User: A lysine on a loop of bacterial triosephosphate isomerase meets three side chains of a nanobody. What surrounds it?

Target: MKYRKPVIAGNWKMNTDIESGIKLVKEILDLSDSIANVEKIVCPPFVSLTSIARALNGSSIQLGAQNVNANENGSFTGEISTTMLRGLISHVIIGHSERRMFNGESSNQVAAKAITVSNAGIVPILCVGEDLSIRKTGKAANFVTKQLKASLKGFLNWESLIIAYEPIWAIGTGEAATSGQAQEMAAICRKVIYQLSPDVADSVRVLYGGSVNSGNVAELLIQPDIDGALVGGASLKAKEFSNLIRIASSN

Starting nanobody: QVKLQQSGGGLVQPGGSLRLSCAASESFFLLDILGWYRQAPGNQRELVATILGSGSANYADSVKGRFTISRDNAKNTVYLQMNNLEPGDTAVYYCNLIRLLSGDDTEDYWGQGTQVTVSS

Predicted complex (target, then binder):
């Protein structure tokens, strides 16, 4: 079995402001900066990136964004480009279900973001996942396969990619995928990577992005194809997030 | 339906250069993903280079530093400049356009193919 370094990434979503974000990240640093053998990422809103970058300076915690525009500049009022983010972040979440659902993001747009982001030396955290209606039809594997292939069209920078499997029905609902369900879908994601670029398939990290807490993360991380978590609500609680990091570091 | 007309190609000695062209029957959309693929006899078609509407391009490791993809939106044309060609570059080269249709549906459009032969 090939070793893959675990990743715990906190997606703060539309939470905190500049002051409370600084407080939160300082608490996370106090509890987790010394924890080794795990990639630790926080992804605050755009407005907080510069202040949190300063708070993280010299630390082991990496900074990510929650979105980016696929264009490097231009007449895209309100958008943030990779040019603006270069030197500030190491990761960016793309294709998150909330952007697909609430902002009309298509897989073509996600594919363009993946290419642009990786060309800028930033690692995309590419999200895929099915809603409950699709899971109930038994077509979750087919849907995620199609979505991931579409979201990776034209992609060639395989050294700079993280996949997050996010069952939409488990995001913020209190329903959790079993470790078996999560493993099944993580394996599907890895199979897609194998089909597209066999040489990198065993090294690409695949994260679970459903409901994650101290009670379930260990069982998720022992699964062969689950390499970490994209953490929502628990990432806003410094002690809980740091516990997830500690558990991931011991796996 | 987008039609892709390829030109260029031919026979060249190792170390030589060729430029492939691919003209589209319609204007490119901002989110169109344009690319060049190649297929050697007995092999699967492989992606060689990709370019976005923004001008961002990426390349397969086997051609980095030697090949350049570019686009001219005024002429609805994508190019592949191939320098320092090697016998391993011998293949049929295809241009490709990936276009969003509706929702997450996409459609792939392919050029007719252009033979490139690098003599040993």
């Amino acid at each position: 079995m090939k070793y893959r370094k675990p990743v715990i990434a906190g997606n703060w979503k539309m939470n905190t402001d500049i002051e409370s974000g600084i407080k939160l990240v300082k608490e996370i640093l106090d509890l987790s900066d010394s924890i080794a053998n795990v990639e630790k990422i926080v992804c605050p809103p755009f407005v907080s990136l510069t202040s949190i970058a300063r708070a993280l300076n010299g630390s082991s915690i990496q900074l990510g964004a929650q979105n980016v525009n696929a264009n490097e500049n231009g007449s895209f009022t309100g958008e943030i480009s990779t040019t603006m983010l270069r030197g500030l972040i190491s990761h960016v979440i793309i294709g998150h279900s909330e952007r697909r659902m609430f902002n009309g993001e298509s897989s073509n747009q996600v594919a363009a973001k993946a290419i642009t982001v990786s060309n800028a030396g930033i690692v995309p955290i590419l999200c895929v996942g099915e809603d409950l209606s699709i899971r109930k039809t038994g077509k979750a594997a087919n849907f995620v396969t199609k979505q991931l292939k579409a979201s990776l069209k034209g992609f060639l920078n395989w050294e700079s990619l993280i996949i997050a499997y996010e069952p939409i029905w488990a995001i913020g609902t209190g329903e959790a995928a079993t470790s078996g369900q999560a493993q099944e879908m993580a394996a599907i994601c890895r199979k897609v990577i194998y089909q597209l670029s066999p040489d990198v398939a065993d090294s690409v990290r695949v994260l679970y992005g459903g409901s994650v807490n101290s009670g379930n993360v260990a069982e998720l991380l022992i699964q062969p194809d689950i390499d970490g978590a994209l953490v929502g609500g628990a990432s806003l609680k410094a002690k809980e997030f740091s516990n997830l990091i500690r558990i991931a570091s011991s796996n | 339906q987008v039609k892709l007309q390829q030109s260029g190609g031919g026979l060249v000695q190792p170390g030589g250069s060729l430029r492939l062209s691919c003209a589209a029957s319609e204007s490119f959309f901002l989110l169109d993903i344009l690319g060049w693929y190649r297929q050697a006899p007995g092999n699967q078609r492989e992606l060689v280079a990709t370019i976005l509407g923004s001008g961002s391009a990426n390349y397969a490791d086997s051609v980095k530093g030697r090949f350049t993809i570019s686009r001219d939106n005024a002429k609805n044309t994508v190019y592949l400049q191939m320098n320092n060609l090697e016998p391993g570059d011998t293949a049929v080269y295809y241009c490709n356009l990936i276009r969003l249709l509706s929702g997450d549906d996409t459609e792939d459009y392919w050029g007719q193919g252009t033979q490139v032969t690098v003599s040993s």

Model: That is target Lys153, which touches Ile98, Thr106 and Asp108 in the binder's CDR3 loop, numbering each chain sequentially. Nearby, CDR2 lies against the target helix running from Ser107 to Asn119. All structures and outcomes here come from comparing predicted interfaces, not from measurement.

User: What does S54T+N58A+D104P do?

Model: In the binder's CDR2, Ser54 grazes target Ala70 and Asn71, and Asn58 rests on Leu156. CDR3's Asp104 hydrogen-bonds to Ser107. Predicted binding is weaker, and no reliable pose emerges. Alanine and proline may give up useful contacts.

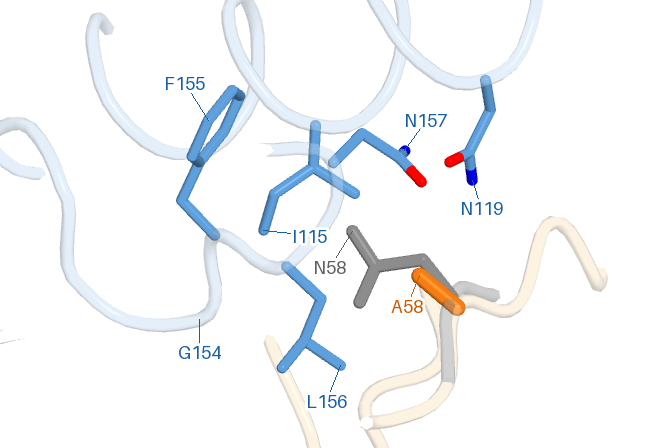
N58A near target Ile115 and Leu156, with the old side chain gray, the new one orange and target residues blue. The close-ups each come from a single predicted structure, whose polar contacts are dashed; the text counts only contacts that most of the models share.

User: And A57S+N58K?

Model: Binder Ala57 bonds through its backbone to target Asn119, beside the Asn58 contact with Leu156. This variant ranks far worse and cannot be placed with confidence. A long, charged lysine may suit that leucine poorly.

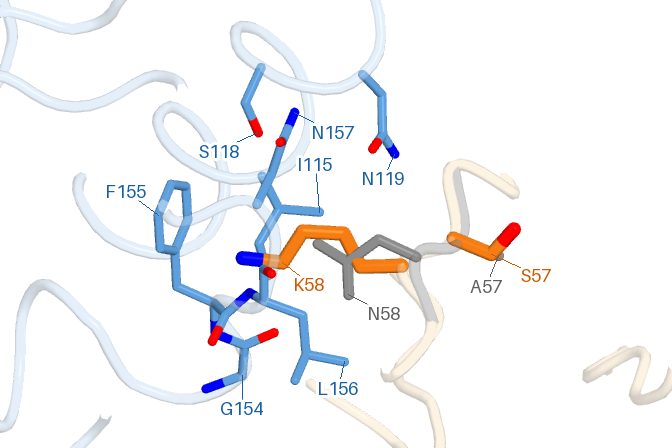
A57S+N58K overlaid on the earlier pose, near target Asn119 and Leu156.

User: What about L52I+S56A?

Model: In CDR2, Leu52 lies against target Ala112 and Ile115, while Ser56 brushes Glu72, Thr116 and Asn119. The pair is predicted to stabilize the complex and becomes the parent sequence, on which later variants build. Ile52 keeps both contacts, Ala56 settles against Thr116 and Asn119, and binder Asn58 gains a bond to the Ile115 backbone, though two CDR3 residues lose hydrogen bonds. CDR2 probably fits the helix more closely.

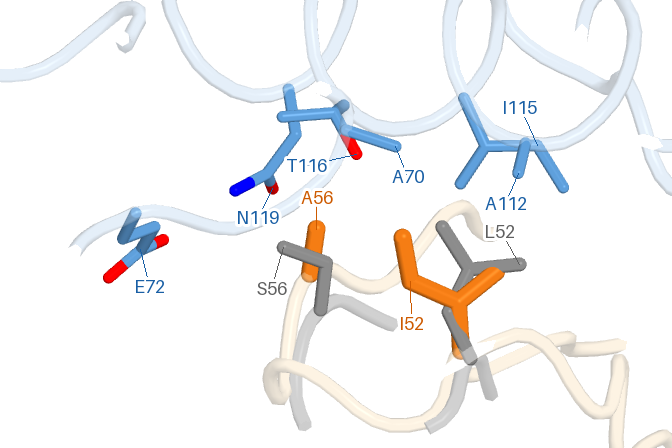
L52I+S56A near target Ala112, Ile115, Thr116 and Asn119.

User: How does I33L+I52H fare?

Model: CDR1's Ile33 lightly touches target Ala111, Ile115 and Lys153, and Ile52 covers Ala112 and Ile115. Predicted binding is much weaker, with no dependable pose. Histidine may be too polar for that hydrophobic patch.

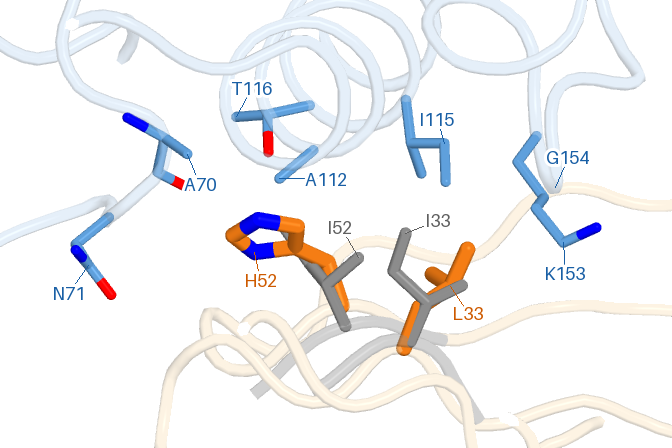
I33L+I52H overlaid on the parent's pose, near target Ala112, Ile115 and Lys153.

User: And R99S+G103S+T106L?

Model: In CDR3, Arg99 has no consistent partner, Gly103 skims target Ser106, and Thr106 skims Asn108. The substitutions are predicted to destabilize the complex greatly. The new pose is uncertain, and such sparse original contacts do not explain the loss.

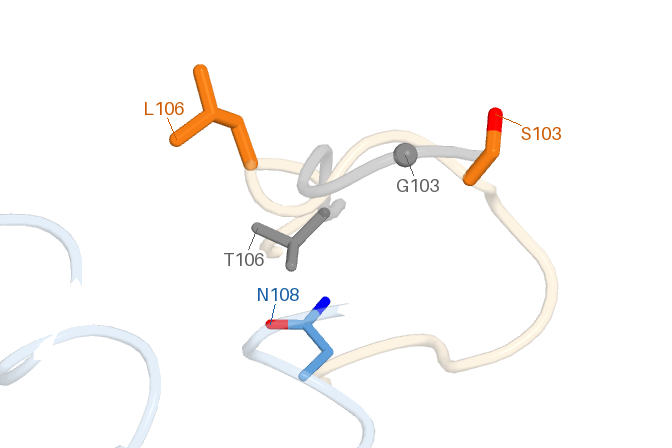
G103S+T106L, with target Asn108.

User: What happens with I52M+N58H?

Model: Binder Ile52 sits on target Ala112 and Ile115, while Asn58 nestles against Ile115 and Leu156 and bonds to their backbones. The variant ranks far worse, with no trustworthy pose. Histidine may not reproduce asparagine's bonding geometry, and flexible methionine may fit less snugly.

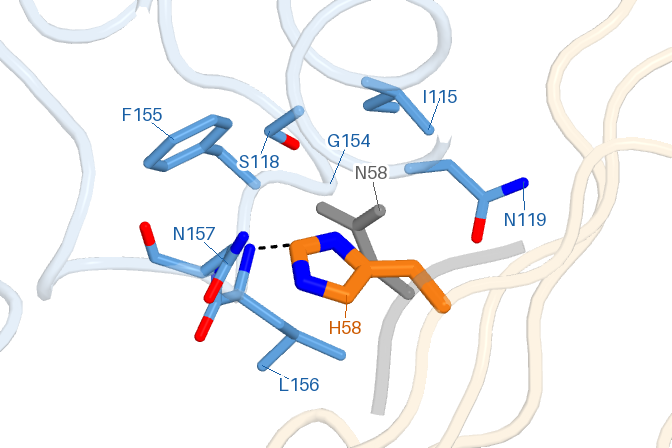
N58H near target Ile115, Asn119 and Leu156.

User: What about I33P+Y59S+G103N?

Model: All three binder residues make glancing contacts: Ile33 with target Ala111, Ile115 and Lys153, CDR2's Tyr59 with Leu156 and Asn157, and Gly103 with Ser106. Predicted binding is sharply reduced, and the placement is unresolved. Proline or the loss of tyrosine might disturb the nanobody's own shape.

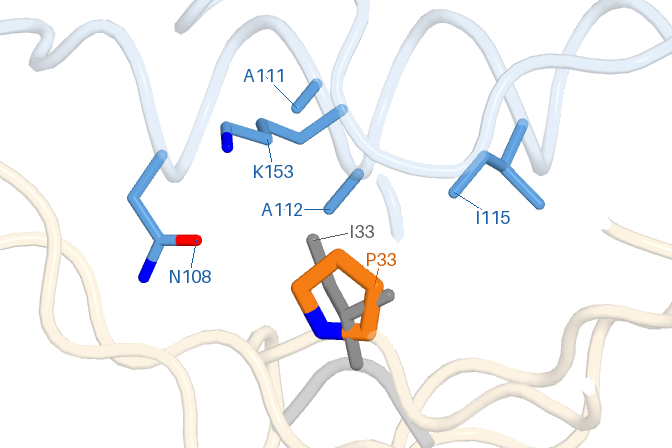
I33P near target Ala111, Ile115 and Lys153.

User: And A56V+L100Q?

Model: Binder Ala56 touches target Thr116 and Asn119, and CDR3's Leu100 leans on Asn108. These substitutions are predicted to boost binding and join the parent sequence. Val56 additionally reaches Glu72, while Gln100 hydrogen-bonds to target Ser106 and the Asn108 backbone. CDR1 gains contacts too, although binder Asn58 and Asp104 each lose a bond. Valine plausibly fills space while glutamine suits the polar start of the helix, but their effects are inseparable.

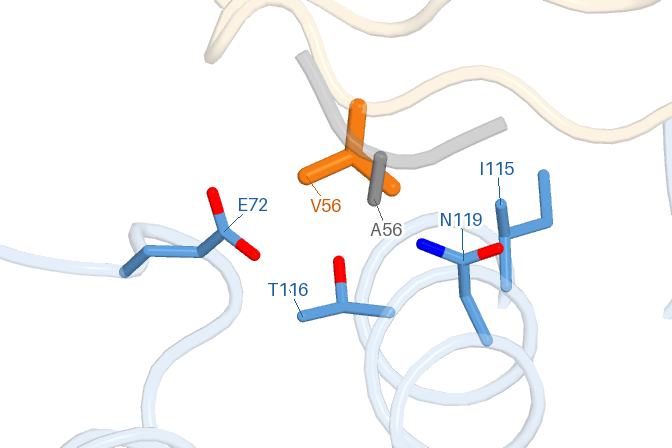
A56V near target Glu72, Thr116 and Asn119.

User: What does L31R+T106L+D108E do?

Model: CDR1's Leu31 touches target Gln109 and bonds through its backbone to Asn108. Binder Thr106 grazes Asn108 and Lys153, and Asp108 forms a salt bridge with Lys153. Predicted binding is reduced. Arg31 and Glu108 preserve their predecessors' contacts, and Leu106 meets Asn108 and Ala150. However, binder Ile98 and Gly103 lose backbone bonds, and Asp104 loses its salt bridge to target Arg100, suggesting that CDR3 shifts unfavorably.

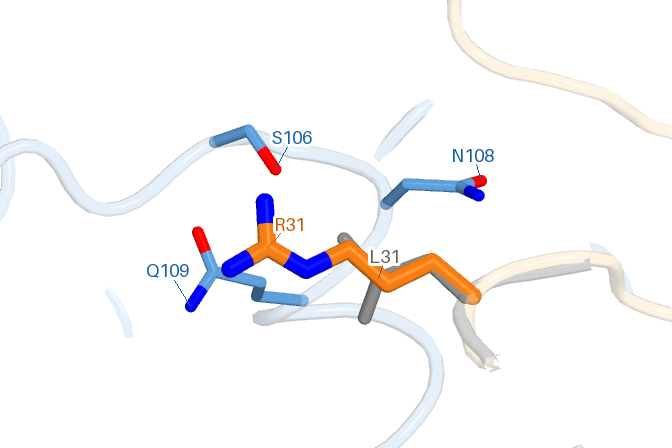
L31R near target Ser106, Asn108 and Gln109.

User: How about D32M+D105E+D108L?

Model: CDR1's Asp32 brushes target Asn108, while CDR3's Asp105 and Asp108 form salt bridges with Lys146 and Lys153, respectively. The variant is predicted to diminish binding severely and has no settled pose. Leucine cannot pair with lysine's charge, a likely contributor.

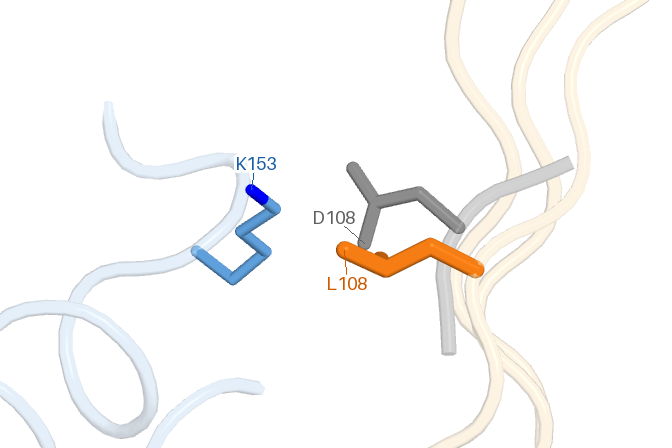
D108L beside target Lys153.

User: And S54D+T106L?

Model: Binder Ser54 now rests on target Asn71, and Thr106 just reaches Asn108 and Lys153. This pair ranks far worse, leaving the pose in doubt. An aspartate near target Glu72 might be repelled, though no contact confirms it.

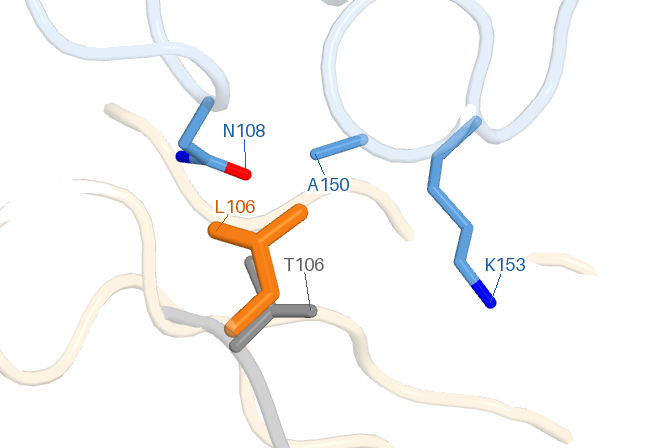
T106L near target Asn108, Ala150 and Lys153.

User: What happens with D32R+D105E?

Model: Binder Asp32 skims target Asn108, and Asp105 pairs with Lys146. Predicted binding is far weaker. Arg32 still only skims Asn108, Glu105 has no lasting contact, and binder Asn58 loses its bonds to the Gly154 and Leu156 backbones. Keeping the charge at 105 does not preserve the salt bridge here, perhaps because glutamate is longer or because the charge reversal at 32 moves the loops.

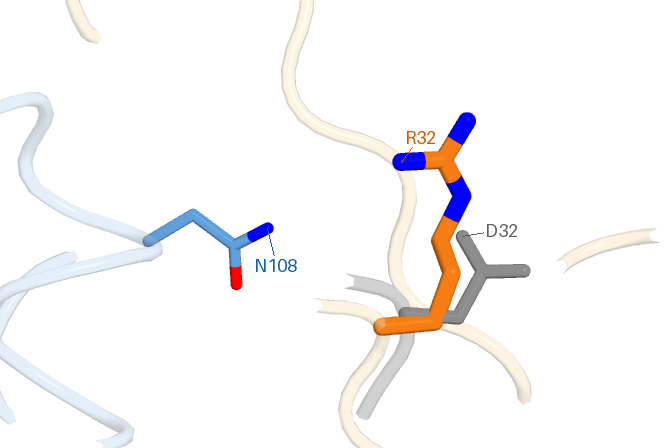
D32R beside target Asn108.

User: What about I98A+G103S+D104A?

Model: Binder Ile98 touches target Lys153 and bonds through its backbone to Asn108, and Gly103 shares a backbone bond with Ser107. Asp104 pairs with target Arg100 and hydrogen-bonds to Ser107 and Gln147. Predicted binding is improved, making this the parent sequence. Ala98 and Ser103 retain the earlier contacts, while Ala104 lies on Phe143 and bonds to Ser107 through its backbone. That nonpolar contact may help offset the polar bonds lost here and at binder Asn58 and Gln100.

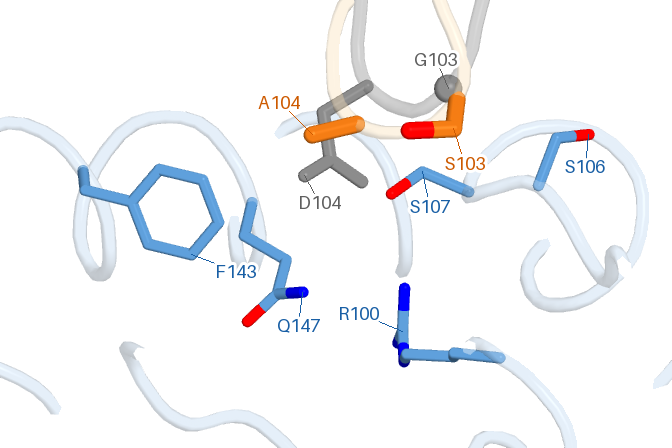
G103S+D104A near target Arg100, Ser107, Phe143 and Gln147.

User: And I33K+I52F+T106E?

Model: Binder Ile33 lies against target Lys153, Ile52 against Ala112 and Ile115, and Thr106 against Ala150. The combination is predicted to destabilize the complex greatly, and no clear pose results. Lysine may repel Lys153, phenylalanine may crowd the helix, and glutamate brings charge to a nonpolar spot.

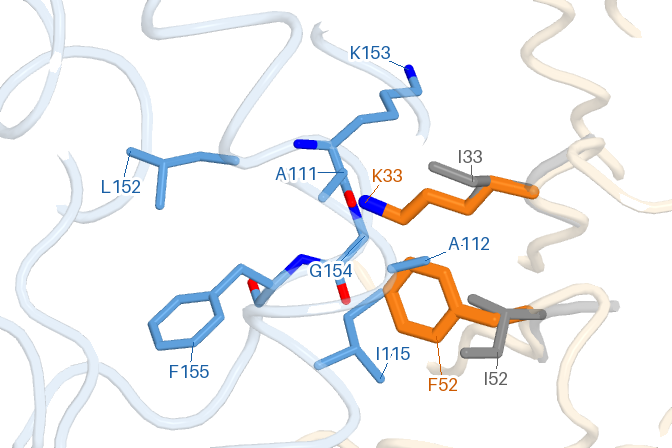
I33K+I52F overlaid on the parent's pose, near target Ala112, Ile115 and Lys153.

User: How does I33M+S102G+S103A fare?

Model: Binder Ile33 contacts target Lys153, CDR3's Ser102 grazes Ser106, and Ser103 bonds backbone to backbone with Ser107. The variant ranks far worse. Met33 adds contact with Ala111, but binder residues 103 and 104 lose their bonds to Ser107, and Val56 leaves Thr116 and Asn119. Despite new bonds elsewhere, glycine may loosen CDR3, or methionine may displace the binder.

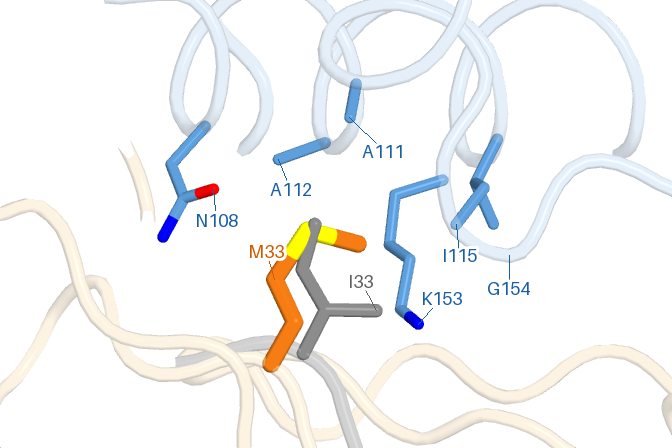
I33M near target Ala111, Ile115 and Lys153.

User: What does L30K+G53E+T106L do?

Model: CDR1's Leu30 and CDR2's Gly53 have no regular partners in the parent sequence, and Thr106 touches target Ala150. Predicted binding is stronger, and the substitutions are kept. Leu106 spans Ala150 and Lys153, binder Asn96 gains a hydrogen bond to Lys153, Glu53 brushes Asn71, and Lys30 stays free. Leucine plausibly suits the lysine's hydrocarbon stem, but T106L also appears in three variants that rank worse, so any benefit may depend on the surrounding sequence.

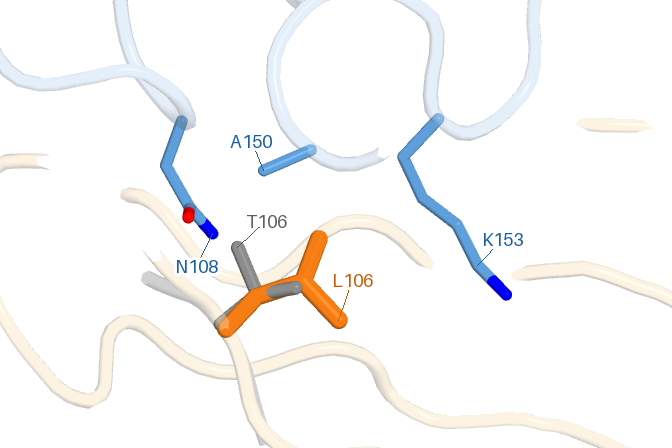
T106L near target Asn108, Ala150 and Lys153.

User: Which design ranks best overall?

Model: The one carrying L30K+L52I+G53E+S56V+I98A+L100Q+G103S+D104A+T106L. It ranks far better than the start, and its interface is predicted with confidence.

Final sequence: QVKLQQSGGGLVQPGGSLRLSCAASESFFKLDILGWYRQAPGNQRELVATIIESGVANYADSVKGRFTISRDNAKNTVYLQMNNLEPGDTAVYYCNLARQLSSADLEDYWGQGTQVTVSS

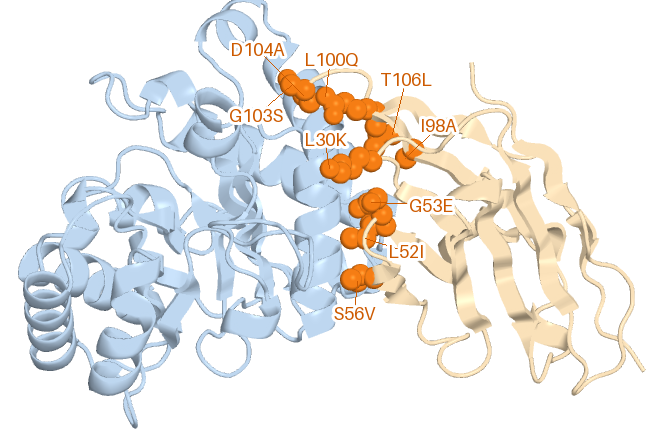
The final complex, with the target pale blue, the binder pale orange and side chains that differ from the start as orange spheres.

User: So what does this target want from a binder?

Model: The predictions favor surrounding target Lys153. Binder Asp108 supplies the opposite charge, Tyr37 and Asn96 supply hydrogen bonds, and Ile33, Ala98 and Leu106 provide nonpolar contact.

Along the target helix, they favor branched hydrophobic side chains at binder positions 52 and 56, with asparagine at 58 bonding to the backbone. Framework Leu47 covers nearby Gly154 and Leu156. Around target Ser106 to Asn108, they favor polar Gln100 and backbone bonds from binder residues 31, 98, 103 and 104, with small Ala104 against Phe143 and Asp105 beside Lys146.

They disfavor variants that replace binder Ile33, Asn58, Asp105 or Asp108, put histidine, methionine or phenylalanine at 52, or pull CDR3 off Ser107. Because every variant combines substitutions, each single-position preference remains an inference.